# Recognizing a charged helix-and-loop surface on ferredoxin

A surface that mixes charged and nonpolar groups poses a double problem: a binder must shield the hydrocarbon from water while offering partners to any charges it covers. The site considered here, on a cyanobacterial ferredoxin, is such a surface, and the binder is an antibody Fv. All structures and binding outcomes below are computed, and none has been measured.

Target sequence: MSGISHHLLLCATASKAKCCDPTVGAASWDRLKQLVKQLGLEDPGRAAGIVLRSKADCLRICERGPVLLIWPDGCWYGEVTPERLEPILRQHVIAGEPIEEWLIQRTPMRCNQATAN

Starting Fv: VH: EVQLQESGPSLVKPSQTLSLTCSVTGDSSSNQRWSWIRKFPGNKLEYMGYIKSSTNIYYHPSLKSRISITRDTSKNQHYLQLSSVTTEDTATYYCANETQGYWGEGTLVTVSA VL: DIVLTQSPATLSVTPGDSVSLSCRASQSANEEVHWYQQKSHESPRLLIKYASFRSSGIPSRFSGSGSGTDFTLSINSVETEDFGMYFCQQVQYLPLTFGGGTKLEIK

Residues are numbered sequentially along each chain, rather than by an antibody convention. On the target, Leu39 and Gly40 lead from a helix into a loop bearing Asp43, Gly45, Arg46 and Ala47. Another helix presents Arg90, Gln91, Ile94 and Ala95, with Glu97 just beyond. The starting Fv engages mainly through its light chain, whose Glu31, Glu32 and Lys49 form salt bridges with target Arg90, Arg46 and Glu97, respectively. Each variant is made from, and compared with, the template: the best design so far.

## 1. Light-chain Asn30Tyr

Asn30Tyr, in CDR-L1, is predicted to stabilize the complex greatly. Asparagine only grazes target Leu39 and Gly40, whereas tyrosine lies against both and hydrogen-bonds to Asp43. Light-chain Gln92 also gains contact with target Arg46. A flat ring probably suits the backbone that glycine leaves exposed. This variant becomes the template.

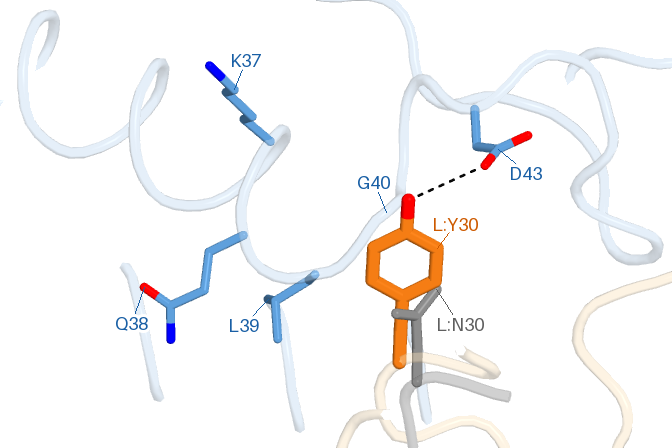
Light-chain Asn30Tyr near target Leu39, Gly40 and Asp43, with the old side chain gray, the new one orange and target residues blue. The close-ups each come from a single predicted structure, whose polar contacts are dashed; the text counts only contacts that most of the models share.

## 2. Light-chain Tyr50Phe

With Tyr50Phe, in CDR-L2, predicted stability is essentially unchanged. Either ring rests on target Ile94 and Ala95, so the hydroxyl appears dispensable at this nonpolar patch. The template keeps Tyr50.

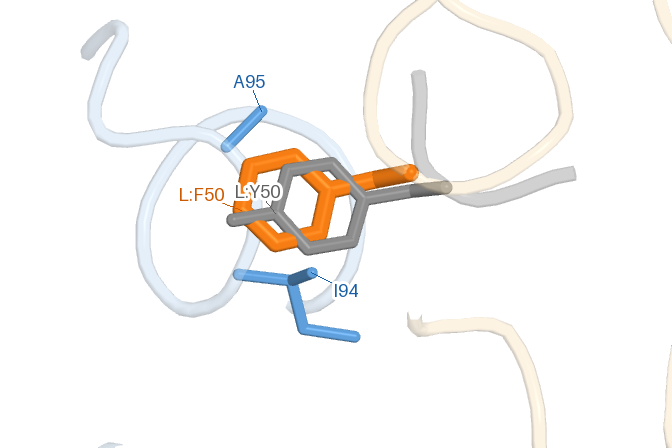
Light-chain Tyr50Phe beside target Ile94 and Ala95.

## 3. Light-chain Phe53Ile

Phe53Ile, also in CDR-L2, is predicted to leave the complex about as stable as before. Phenylalanine lies against target Arg90 and Gln91, while isoleucine merely brushes Ala95. The ring's contacts seem to contribute little, but the mutation offers no gain and Phe53 stays.

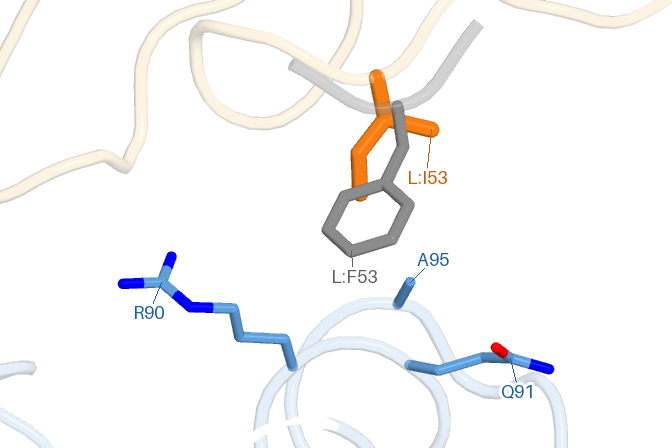
Light-chain Phe53Ile with target Arg90, Gln91 and Ala95.

## 4. Heavy-chain Tyr50His + light-chain Lys49Leu

Heavy-chain Tyr50His + light-chain Lys49Leu is predicted to destabilize the complex. Neither residue at heavy-chain position 50, in CDR-H2, touches the target consistently. At the light-chain framework position, leucine trades lysine's salt bridge to target Glu97 for nonpolar contact with Ala95. The lost charge pair is a plausible cause, although the two mutations are not separated. Neither is kept.

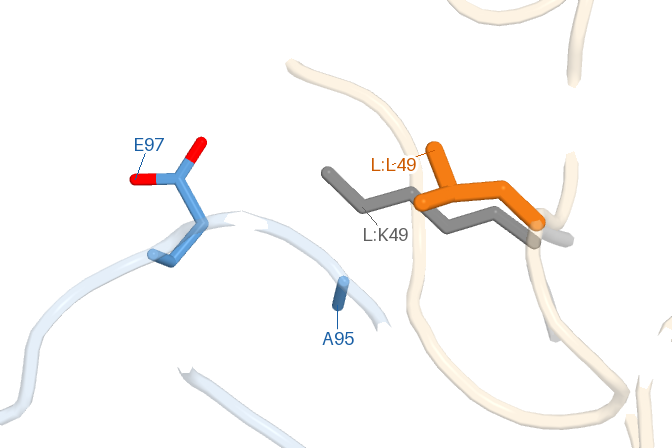
Light-chain Lys49Leu with target Ala95 and Glu97.

## 5. Light-chain Tyr30Ile + Leu96Ile

The pair Tyr30Ile + Leu96Ile is predicted to destabilize the complex severely. Ile30 retains target Leu39 but loses Gly40 and the hydrogen bond to Asp43, while Ile96, in CDR-L3, makes fuller contact with Ala47 than leucine does.

The Fv also shifts. Light-chain Gln92 and Leu94 gain hydrogen bonds to the target backbone, but the salt bridges to Arg46 and Glu97 break. The new bonds apparently cannot compensate, and the template stands.

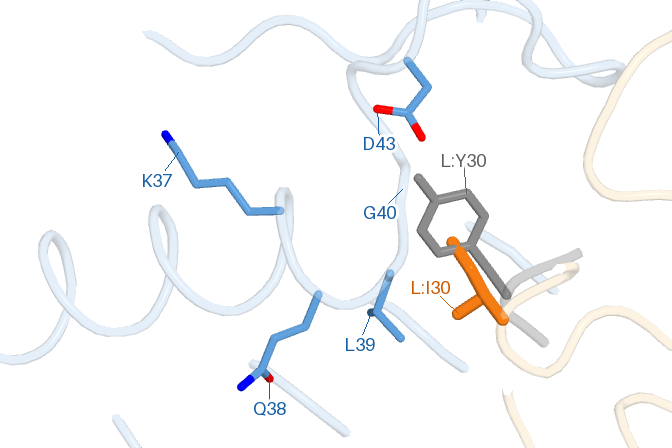
Light-chain Tyr30Ile near target Leu39, Gly40 and Asp43.

## 6. Light-chain Tyr30Leu

On its own, Tyr30Leu is predicted to destabilize the complex. Leucine only skims target Leu39 and Gly40 and cannot hydrogen-bond to Asp43, and light-chain Gln92 loses contact with Arg46. New hydrogen bonds from heavy-chain Arg33 and light-chain Lys49 to the target backbone do not make up the difference. Hydrophobicity alone seems insufficient, and Tyr30 remains.

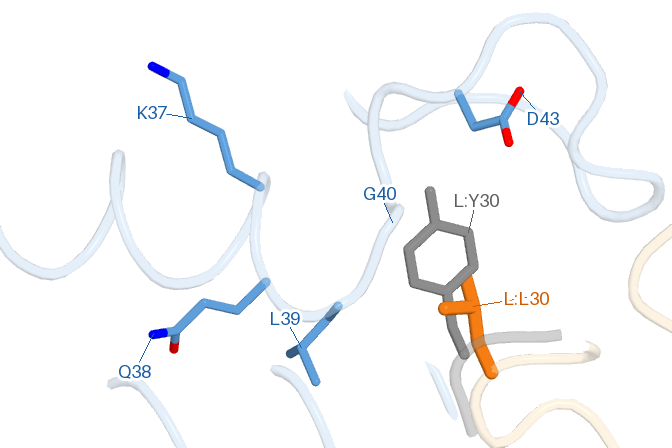
Light-chain Tyr30Leu near target Leu39, Gly40 and Asp43.

## 7. Light-chain Tyr30Ser

For Tyr30Ser, a large destabilization is predicted. Serine makes only glancing contact with target Leu39 and Ile94, and the bond to Asp43 disappears. Neighboring contacts rearrange, with both gains and losses. A hydroxyl on so short a side chain presumably supplies neither tyrosine's reach nor its surface, and the mutation is discarded.

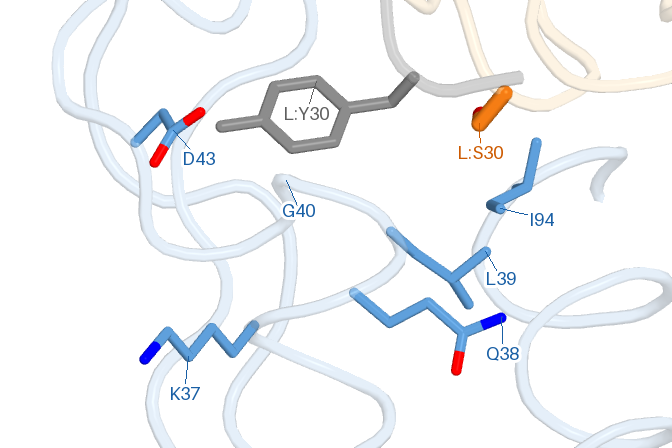
Light-chain Tyr30Ser with target Leu39, Gly40, Asp43 and Ile94.

## 8. Light-chain Gln92His

Gln92His, in CDR-L3, is predicted to stabilize the complex. Histidine preserves glutamine's contact with target Arg46 and the backbone hydrogen bond to Ala47. It adds contact with Gly40 and a hydrogen bond to Asp43, while light-chain Tyr30 loses its own bond to that aspartate. Since one bond replaces another, the gain may come from the ring's broader coverage of the loop. His92 enters the template.

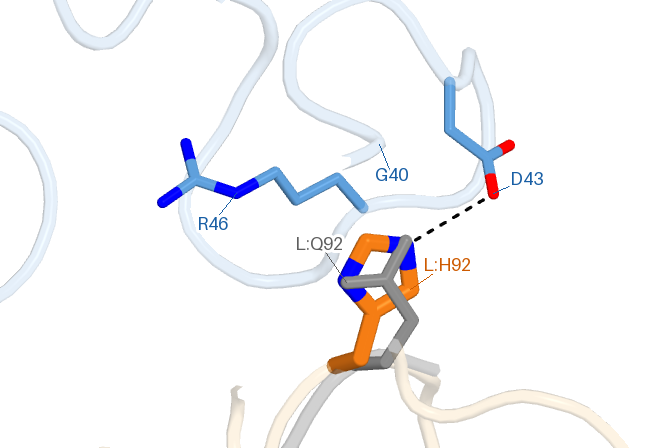
Light-chain Gln92His with target Gly40, Asp43 and Arg46.

## 9. Heavy-chain Gln100Lys + light-chain His92Phe

Together, heavy-chain Gln100Lys + light-chain His92Phe are predicted to stabilize the complex. Position 100, in CDR-H3, has no persistent target contact before or after. Phe92 gives up histidine's hydrogen bond to target Asp43 but lies against Gly40, Asp43 and Arg46, keeping the backbone bond to Ala47. Light-chain Glu32 gains contact with target Ile94. The contacts point toward phenylalanine, though this variant alone cannot assign credit. Both mutations are carried forward.

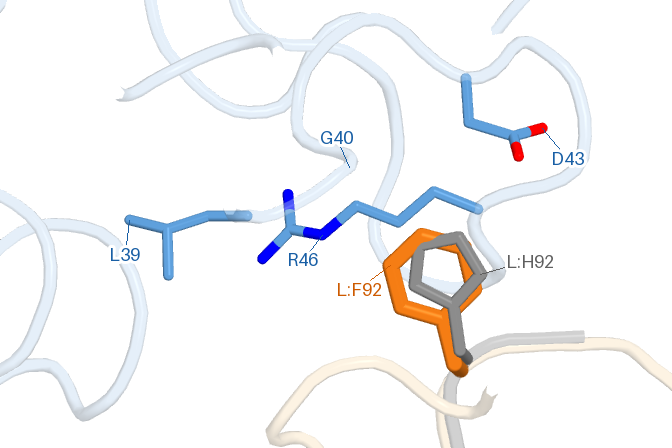
Light-chain His92Phe with target Leu39, Gly40, Asp43 and Arg46.

## 10. Light-chain Tyr50Ile + Val91Glu

Combining Tyr50Ile + Val91Glu is predicted to destabilize the complex. Ile50 still meets target Ile94 and Ala95, and Glu91, in CDR-L3, just brushes Ala47 as valine does. Light-chain Tyr30 regains its bond to Asp43, but light-chain Ser52 loses a hydrogen bond to Arg90 and Phe53 loses contact with Ala95. A looser hold on the helix or an unpaired carboxylate could be responsible. Neither mutation is adopted.

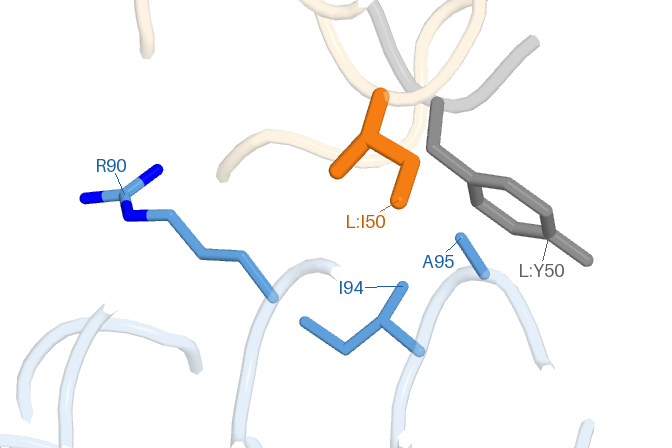
Light-chain Tyr50Ile with target Arg90, Ile94 and Ala95.

## 11. Light-chain Phe92His

The reversion Phe92His is predicted to destabilize the complex. Histidine restores the hydrogen bond to target Asp43 but no longer lies against that residue, and light-chain Glu32 loses contact with Ile94. Because heavy-chain Lys100 is present in both designs, this comparison isolates the advantage of Phe92, which stays. Covering the loop appears to be worth more than a hydrogen bond that water could also provide.

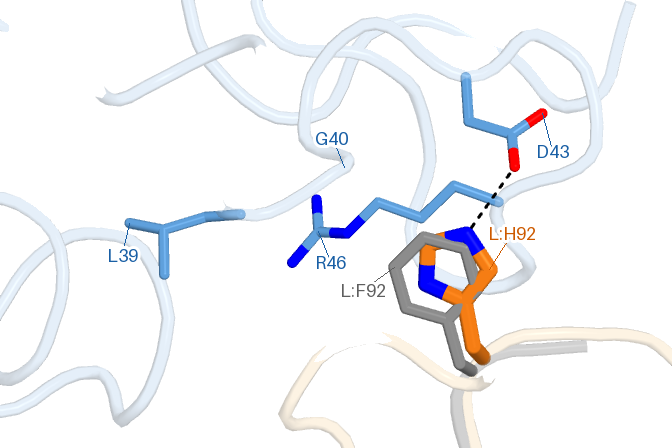
Light-chain Phe92His with target Leu39, Gly40, Asp43 and Arg46.

## 12. Light-chain Tyr30Val

With Tyr30Val, the complex is predicted to be destabilized. Valine reaches target Leu39 but not Gly40, and light-chain Glu31 and Glu32 lose their contacts with Leu39 and Ile94, respectively. Tyr30 has no bond to Asp43 in this template, so its advantage probably lies in the size and shape of its ring. It is retained.

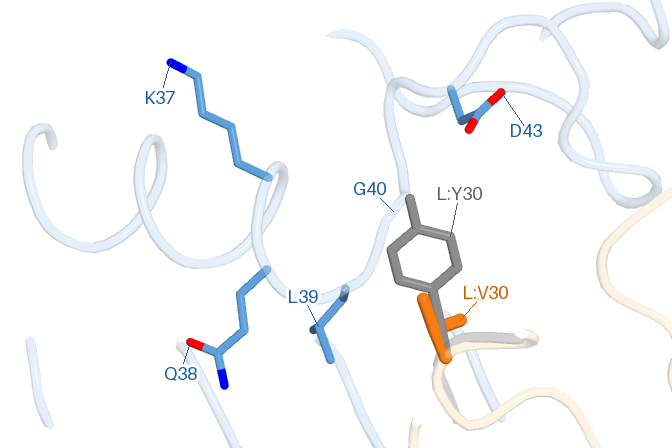
Light-chain Tyr30Val near target Leu39, Gly40 and Asp43.

## 13. Light-chain Val91Phe + Tyr93His

Val91Phe + Tyr93His, both in CDR-L3, is predicted to destabilize the complex strongly. Despite its bulk, Phe91 remains in marginal contact with target Ala47. His93 keeps Gly45 but loses tyrosine's packing and hydrogen bond with Asp43. Contacts with Arg90, Gln91 and Ile94 also lapse, although light-chain Tyr30 gains one with Gln38. Shorter reach at position 93 and crowding at 91 are both possible causes, and the template is unchanged.

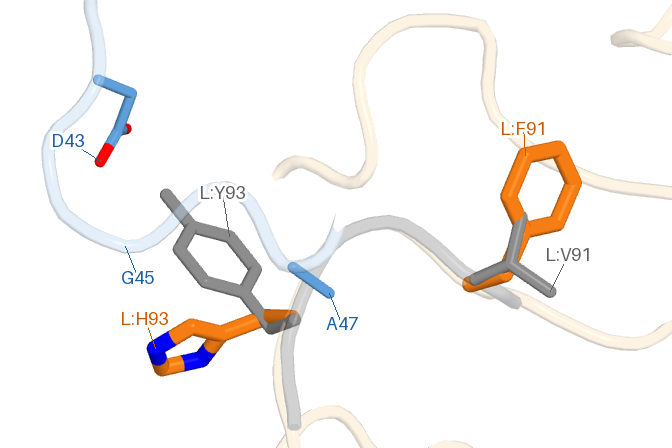
Light-chain Tyr93His and Val91Phe with target Asp43, Gly45 and Ala47.

## 14. Light-chain Leu94Tyr

Leu94Tyr, in CDR-L3, makes no appreciable difference to predicted stability. Tyrosine keeps leucine's contact with target Ala47 and adds one with Met1. Chain termini are often mobile, which may be why the extra contact counts for little. Leu94 stays.

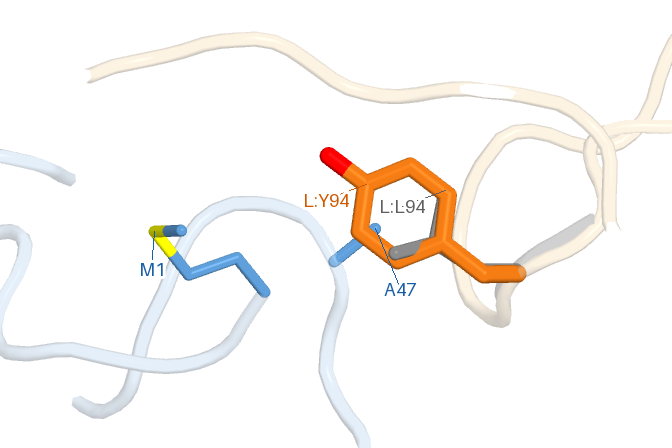
Light-chain Leu94Tyr with target Met1 and Ala47.

## 15. Light-chain Tyr30Glu + Phe92Ile

For Tyr30Glu + Phe92Ile, the prediction is a severe destabilization. No reliable binding arrangement emerges, so the new contacts cannot be described. The variant removes both rings that cover target Gly40 and may bring a carboxylate near Asp43, but these explanations remain conjecture. It is set aside.

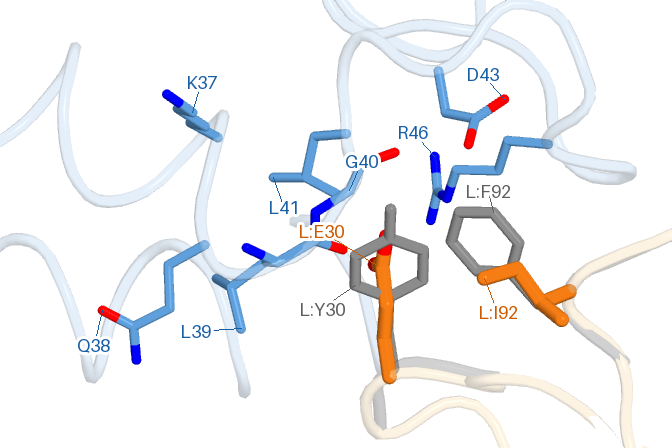
Light-chain Phe92Ile and Tyr30Glu, laid onto the template's pose, near target Leu39, Gly40, Asp43 and Arg46.

## 16. Light-chain Tyr30Lys + Phe92His

Tyr30Lys + Phe92His is predicted to destabilize the complex greatly. Lysine still lies against target Leu39 and Gly40 but forms no salt bridge with Asp43. His92 keeps phenylalanine's contacts and hydrogen-bonds to Asp43. Elsewhere, the contacts of light-chain Glu31 with Leu39, Glu32 with Ile94 and Ser52 with Arg90 disappear. The penalty exceeds that of Phe92His alone, suggesting that a flexible chain is a poor substitute for the ring at position 30. Neither mutation is kept.

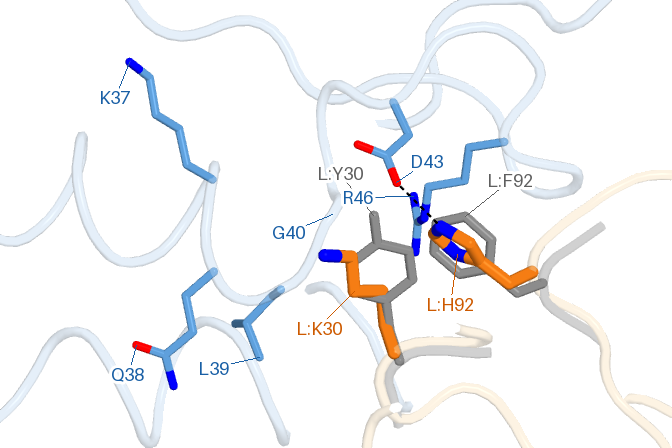
Light-chain Tyr30Lys and Phe92His near target Leu39, Gly40, Asp43 and Arg46.

## The resulting design

The best design is variant 9, which differs from the start by light-chain Asn30Tyr + Gln92Phe and heavy-chain Gln100Lys. Its complex is predicted to be far more stable than the starting one, and its interface is modelled with confidence.

Final Fv: VH: EVQLQESGPSLVKPSQTLSLTCSVTGDSSSNQRWSWIRKFPGNKLEYMGYIKSSTNIYYHPSLKSRISITRDTSKNQHYLQLSSVTTEDTATYYCANETKGYWGEGTLVTVSA VL: DIVLTQSPATLSVTPGDSVSLSCRASQSAYEEVHWYQQKSHESPRLLIKYASFRSSGIPSRFSGSGSGTDFTLSINSVETEDFGMYFCQQVFYLPLTFGGGTKLEIK

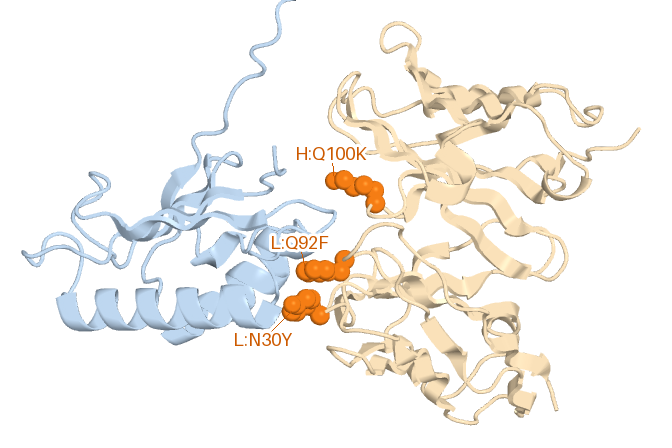
The whole final complex, with the target pale blue, the binder pale orange and side chains that differ from the start as orange spheres.

## What this target asks of a binder

The predictions favor aromatic rings over the target segment from Leu39 to Arg46. Light-chain position 30 does best with tyrosine against Leu39 and Gly40, and position 92 with phenylalanine across Gly40, Asp43 and Arg46. Light-chain Tyr93, which hydrogen-bonds to Asp43, appears worth preserving, as do the salt bridges from Glu31, Glu32 and Lys49 to target Arg90, Arg46 and Glu97. That evidence is less direct, since none of these four is mutated alone.

Other light-chain positions allow some latitude: tyrosine or phenylalanine at 50, phenylalanine or isoleucine at 53, and leucine or tyrosine at 94. The predictions disfavor small or aliphatic residues at position 30 and, in paired mutations, charged residues there or glutamate or phenylalanine at 91. Above all, they argue against giving up aromatic coverage of the loop for the sake of an extra hydrogen bond.